Changes to a minibinder against a Dactylosporangium PH domain-containing protein

The target was a PH domain-containing protein from Dactylosporangium, possibly a single domain of it.

Target sequence: MRLVPVVDMSTSQPTYLNLAHATLVAPIHLDTRARTFRKDQQTWAVTFVVNVGGSATVFATRRSFASEQEAGEWIASVADLI

Starting binder sequence: SSEENEKILREIIEYARENGDKELEKRLKKLLKSKDSKLIRAVVKIFIALKRFPALSPLSVIMEFLESQ

Here is the predicted structure of the unmutated complex.
Amino acid sequence: MRLVPVVDMSTSQPTYLNLAHATLVAPIHLDTRARTFRKDQQTWAVTFVVNVGGSATVFATRRSFASEQEAGEWIASVADLI
Amino acid sequence: SSEENEKILREIIEYARENGDKELEKRLKKLLKSKDSKLIRAVVKIFIALKRFPALSPLSVIMEFLESQ
Repeated sequence: MRLVPVVDMSTSQPTYLNLAHATLVAPIHLDTRARTFRKDQQTWAVTFVVNVGGSATVFATRRSFASEQEAGEWIASVADLI
Repeated sequence: SSEENEKILREIIEYARENGDKELEKRLKKLLKSKDSKLIRAVVKIFIALKRFPALSPLSVIMEFLESQ
């Protein structure tokens, strides 16, 4: 059983997620500079969706990544351990 | 309710249109016409959860979710 530290995006509650239950795992771009003309300061996280019959719950990793590639490499590393 | 979820889905469609996401707008319009209440509810829940965070774009997660279904 593999547990990943995540945040429940609806409640902001930190928790652990069993990745076997995720129906989607996807990188998500964090844009913290809404009106800046510099684009290189954005960060990445990974989102998980657990959807059971329309009861969808969204989580995100508590860590961040410097690039989409780093987030994707992390996803691959945890998918291999499932 | 199903009617509330459809109302919110129409708001998500407008949001996609305002952000220039033509492909997602098209897919969401198809979803609304399908009356698939479970899928509509799932999309609504994803949007509500992620829209709380101004730094996040819920549209990309919704698009990938729809593609996985």

All structures and binding changes were computed by a predictive model, not measured.

The first mutant combined Ala49Leu and Ser57Leu. The binder's Ala49, in helix 3, lay against target Met9, Ser10 and Val58, while its loop residue Ser57 grazed target Ile28. I'd call the pair a heavy loser for predicted binding. The model could not place this binder reliably. Leucine may have been too large for the alanine's space, though the changes were not separated.

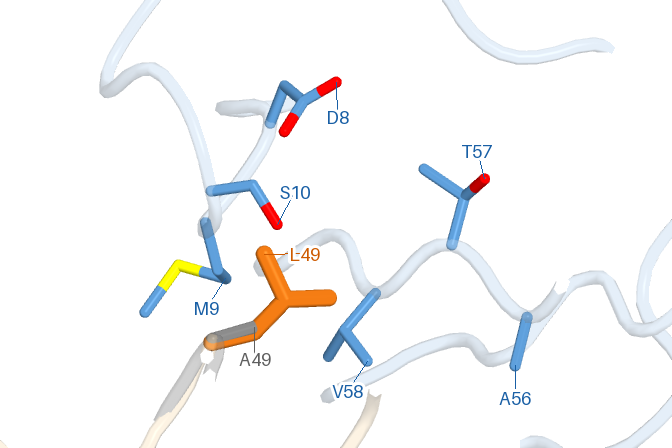
Ala49Leu is overlaid on the starting pose near target Met9, Ser10 and Val58, with the old side chain gray, the new one orange and target residues blue. The close-ups each come from a single predicted structure, whose polar contacts are dashed; a bond that most other predictions lack is treated as absent in the text.

Phe65Tyr added a hydroxyl to a helix 4 ring that rested on target Val49 and Asn51. Its predicted effect on binding was strongly unfavorable. No dependable complex emerged, perhaps because the hydroxyl lacked room or a hydrogen-bond partner.

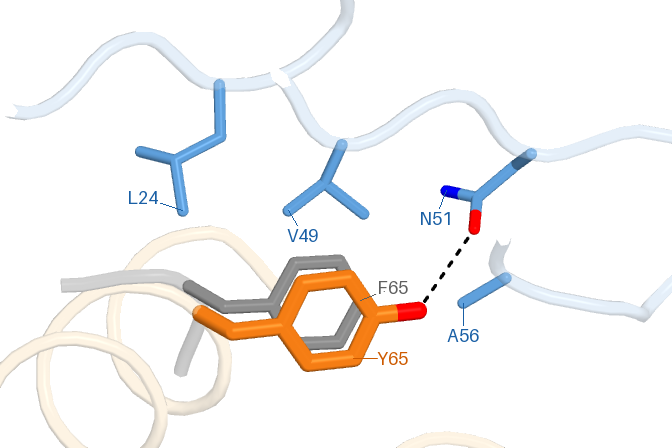
Phe65Tyr is shown with target Leu24, Val49, Asn51 and Ala56.

Lys45Leu replaced a helix 3 lysine that leaned on target Ala56. For modelled binding, it was severely detrimental. The binder's placement became uncertain, and that lone original contact did not explain so large a loss.

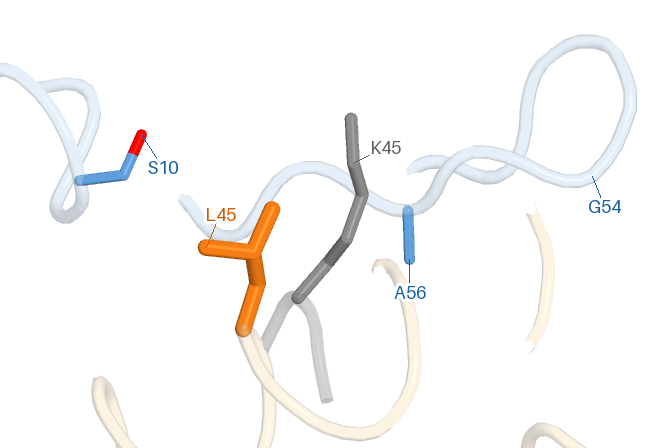
Lys45Leu appears beside target Ser10, Gly54 and Ala56.

Glu64Lys reversed the charge of a helix 4 residue touching target Leu24. I'd call it a big winner for predicted binding, and it replaced the starting design as the current lead. Lys64 reached both Leu24 and Ile28 on the target, although binder Arg52 lost a hydrogen bond to the target's Ser10 backbone. Lysine's longer hydrocarbon stem probably suited this nonpolar patch better than glutamate did.

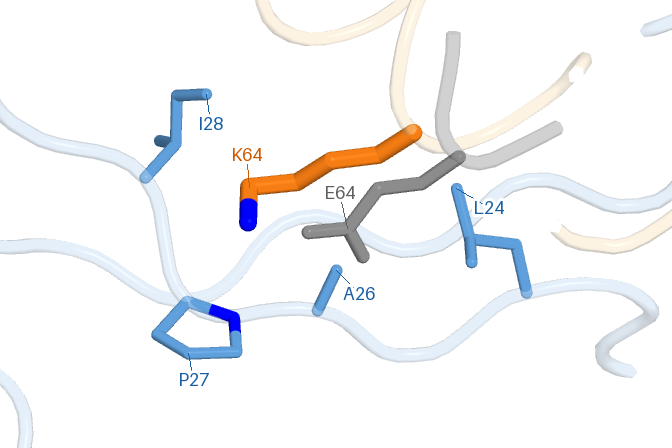
Glu64Lys is shown with target Leu24, Ala26 and Ile28.

Leu50Glu and Phe65Val came next, together. Leu50, in helix 3, had covered target Met9 and Val58, and Phe65 had covered target Val49 and Asn51. Against the current lead, the binding prediction was very unfavorable, with no trustworthy pose. Burying a charge and removing a large ring are both usually costly, so either could have been responsible.

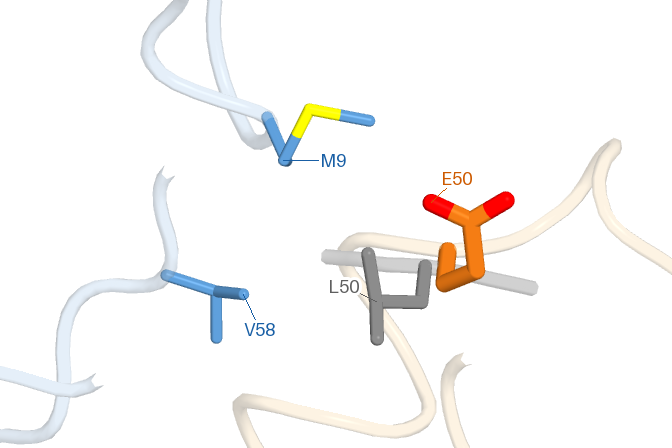
Leu50Glu is overlaid on the earlier pose beside target Met9 and Val58.

Lys38Tyr and Arg41Leu altered helix 3 where it faced a target loop. Lys38 touched that loop's Gly53, while Arg41 hydrogen-bonded to the Gly53 backbone and lay against neighboring Gly54. For expected binding, the pair was highly detrimental. The model settled on no clear arrangement, possibly in part because leucine's side chain cannot make that bond.

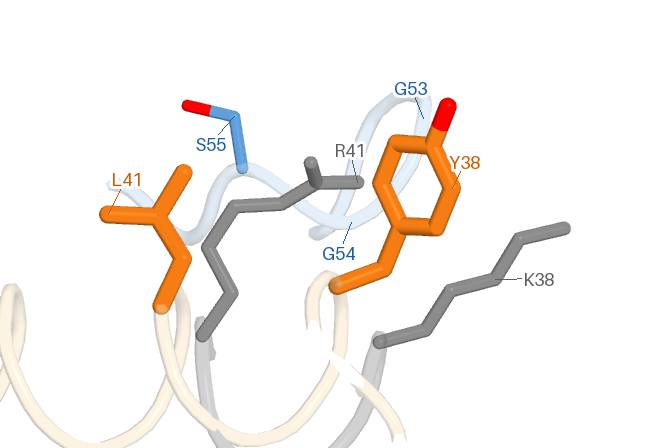
Lys38Tyr and Arg41Leu appear with target Gly53, Gly54 and Ser55.

Ser68Met lengthened a helix 4 residue that only brushed target Leu24. I'd call it a loser for modelled binding. Methionine merely skimmed target Thr23 and Leu24, and binder Arg52 regained its bond to the target's Ser10 backbone. These contacts offered no clear reason for the decline.

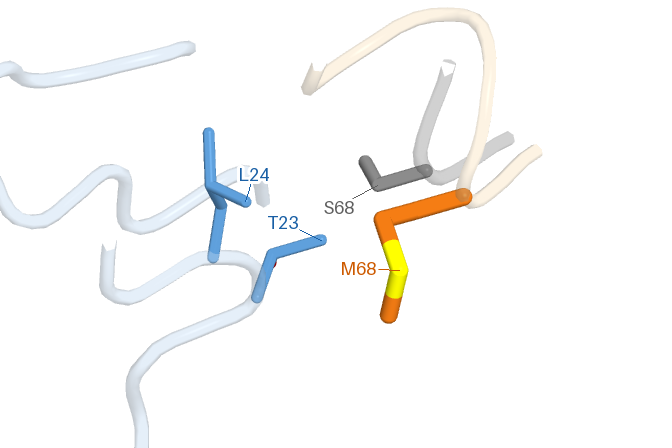
Ser68Met is shown beside target Thr23 and Leu24.

Arg41Thr shortened the residue that bonded to target Gly53 and touched Gly54. The computed effect on binding was unfavorable. Threonine still touched Gly54 but made no hydrogen bond to the target. Binder Ala42 lost its backbone bond to Gly54 and binder Lys45 left target Ala56, though binder Val61 gained target Thr47. A looser hold on the glycine loop was the likely cost.

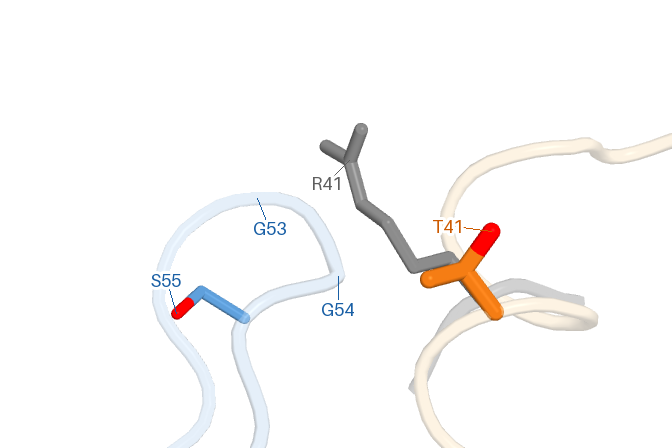
Arg41Thr appears with target Gly53, Gly54 and Ser55.

Ala49Lys put a long, charged side chain where alanine met target Val58. For predicted binding, it was severely detrimental, and the binder could not be positioned with confidence. Together with the earlier leucine mutant, this suggested that position 49 had little spare room.

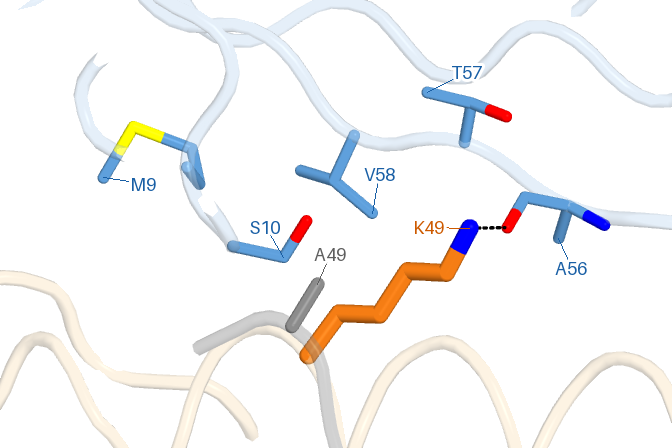
Ala49Lys is shown near target Met9, Ser10 and Val58.

Phe53Val was paired with Ser60Phe. Phe53, in helix 3, rested on target Met9, and Ser60, in helix 4, on target Ile28. I'd call this mutant a major loser for predicted binding. No reliable complex was available to show whether the lost ring or the added bulk mattered more.

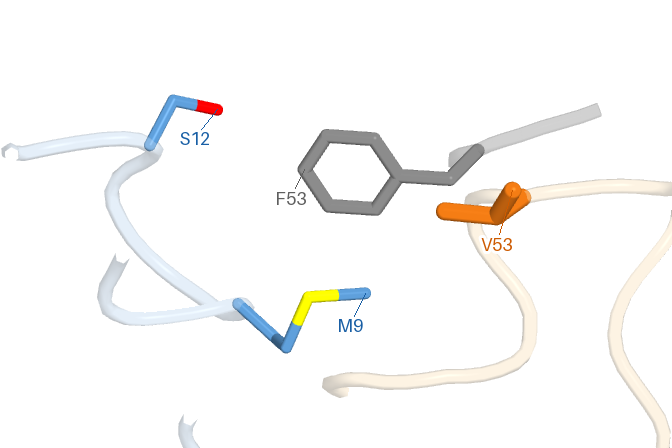
Phe53Val appears beside target Met9 and Ser12.

Leu50Arg and Lys64Leu replaced the leucine on target Met9 and Val58 and the lysine on target Leu24 and Ile28. The call on modelled binding was strongly unfavorable, and the pose was unresolved. As with glutamate, a charge at position 50 may have clashed with its nonpolar surroundings, but neither charge was tried alone.

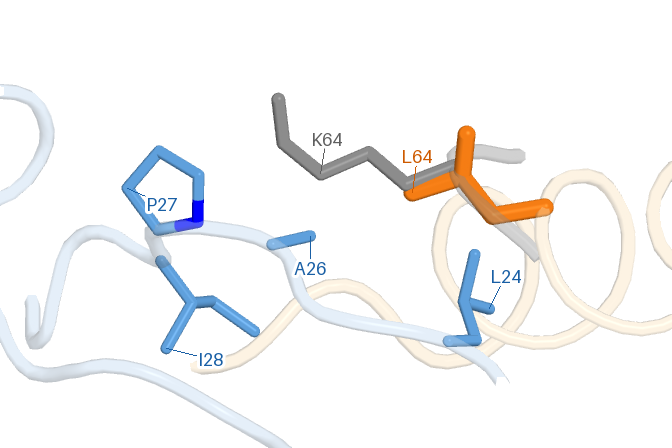
Lys64Leu is shown with target Leu24, Ala26 and Ile28.

Arg41Ser came with Pro54Gly. Arg41 had engaged target Gly53 and Gly54, while Pro54, in the binder's loop, scarcely reached target Asp31. For predicted binding, the pair was beneficial, and both changes joined Lys64 in the current lead. Ser41 hydrogen-bonded to the backbone of target Gly54, and the binder's new glycine made a backbone-to-backbone bond with Asp31. Binder Phe53 gained target Val7 and Leu30, and binder Ile46 gained target Ala56, while binder Ala42, Lys45 and Leu50 gave up contacts. Glycine has the backbone NH and flexibility that proline lacks, which may have let the loop settle, but neither change could be credited alone.

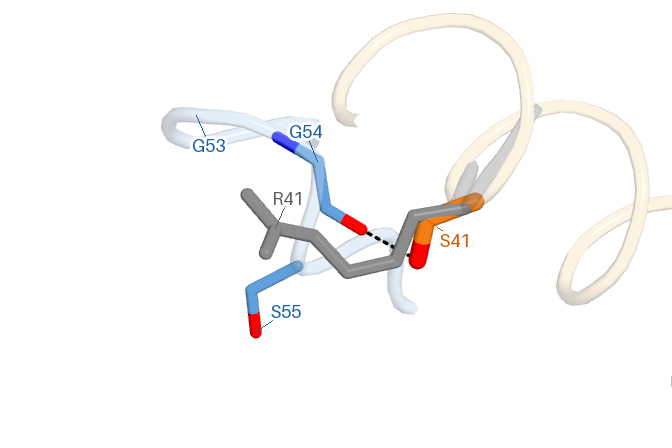
Arg41Ser appears with target Gly53, Gly54 and Ser55.

Lys38Ser and Gly54Lys changed the lysine touching target Gly53 and the binder glycine bonded to target Asp31. I'd call them a losing pair for computed binding. Ser38 only grazed the target's glycine loop, whereas Lys54 kept the backbone bond and binder Arg52 added bonds to target Ser10 and Ser12. Reduced packing at position 38 or a stiffer binder loop may have outweighed those additions.

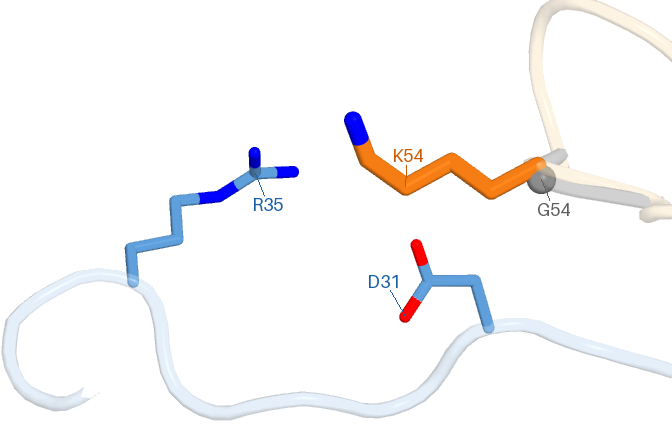
Gly54Lys is shown beside target Asp31 and Arg35.

Lys38Leu and Lys64Phe replaced lysines that now touched target Gly53 and Leu24, respectively. The binding prediction was unfavorable. Both contacts survived and Phe64 added target Ala26, but binder Phe53 lost its packing against target Arg35. That loss or the removal of positive charge might have contributed.

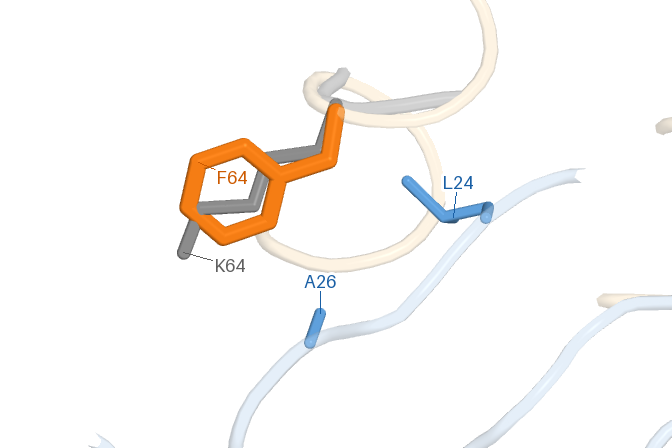
Lys64Phe appears with target Leu24 and Ala26.

Ser57Tyr enlarged a loop residue in glancing contact with target His29. For modelled binding, it was neutral, and it was not kept. Tyrosine lay against His29 and binder Arg52 engaged target Ser10, but binder Phe53 and Ala55 lost packing with target Arg35 and Ile28, respectively. The gains and losses plausibly cancelled.

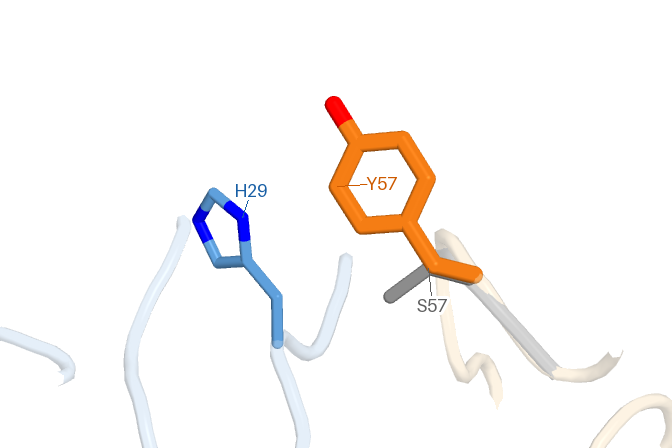
Ser57Tyr is shown beside target His29.

Leu50Met was combined with Leu56Asn. Leu50 touched target Met9, and loop residue Leu56 lay among target His29, Leu30, Asp31 and Gln42, with a backbone bond to His29. I'd call the pair neutral for predicted binding, so the current lead stood. Met50 kept Met9, and Asn56 kept the backbone bond and added another bond to His29, perhaps offsetting packing lost at Leu30, Gln42 and elsewhere.

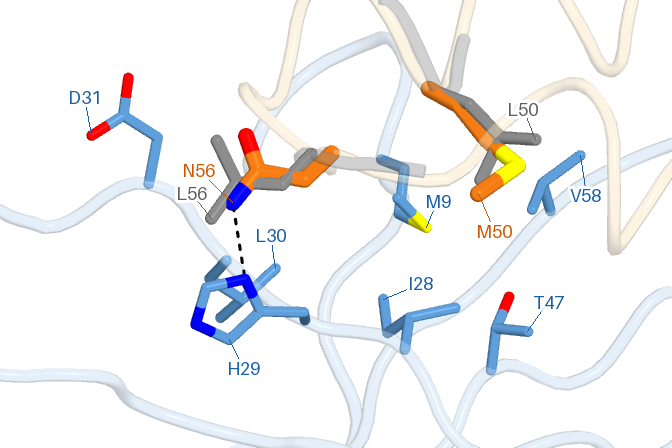
Leu50Met and Leu56Asn appear with target Met9, His29, Leu30 and Asp31.

Lys38Arg exchanged one long, positive side chain for another beside target Gly53. Its computed effect on binding was neutral, and lysine stayed. Arginine made the same contact, suggesting that either could fill this role.

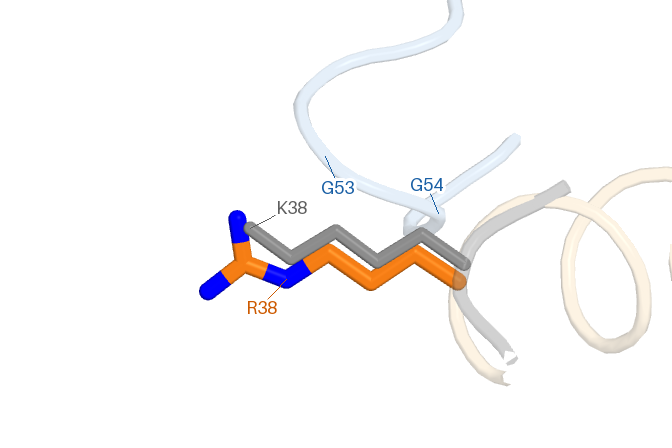
Lys38Arg is shown with target Gly53 and Gly54.

Ser41Asn replaced the serine bonded to the backbone of target Gly54. For expected binding, it was neutral, and serine stayed. Asparagine preserved the bond, which seemed to matter more than the exact side chain supplying it.

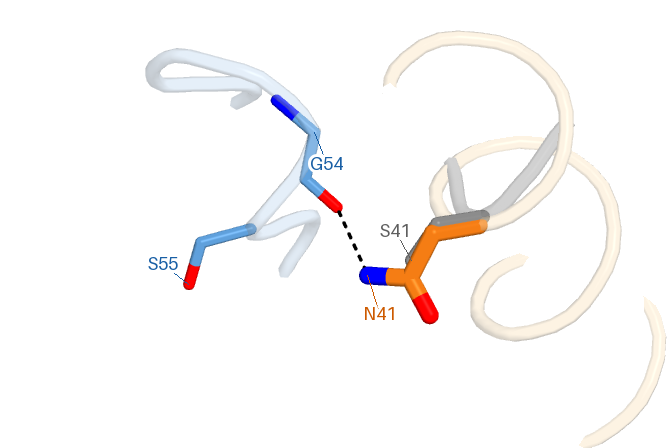
Ser41Asn appears beside target Gly54 and Ser55.

The best design overall carried Arg41Ser, Pro54Gly and Glu64Lys. Its interface was modelled with confidence, and its predicted binding was far better than the starting design's.

Final binder sequence: SSEENEKILREIIEYARENGDKELEKRLKKLLKSKDSKLISAVVKIFIALKRFGALSPLSVIMKFLESQ

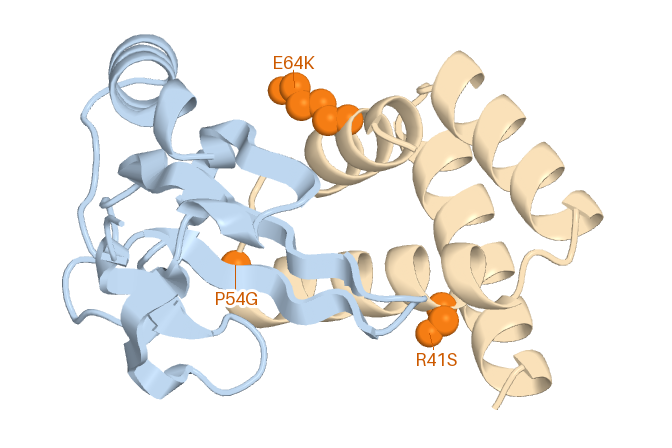
The final complex is shown with the target pale blue, the binder pale orange and side chains that differ from the start as orange spheres.

The predictions favored a nonpolar center, with binder Ile46, Ala49, Leu50 and Phe53 covering the target surface around Val7, Met9, Val49 and Val58, and binder Val61 and Phe65 meeting target Thr47, Val49 and Asn51. They preferred a small residue at binder position 49, leucine or methionine at 50, phenylalanine over tyrosine at 65, and lysine over glutamate at 64, beside target Leu24.

Around that center, they favored lysine or arginine at binder position 38, lysine over leucine at 45, and serine or asparagine at 41 to bond with the backbone of the target's glycine loop. In the preferred binder loop, Gly54 and Leu56 made backbone bonds to target Asp31 and His29. The predictions argued against bulk or charge at 49, threonine at 41 and methionine at 68 and, from paired changes only, against charge at 50 or shrinking either interface phenylalanine.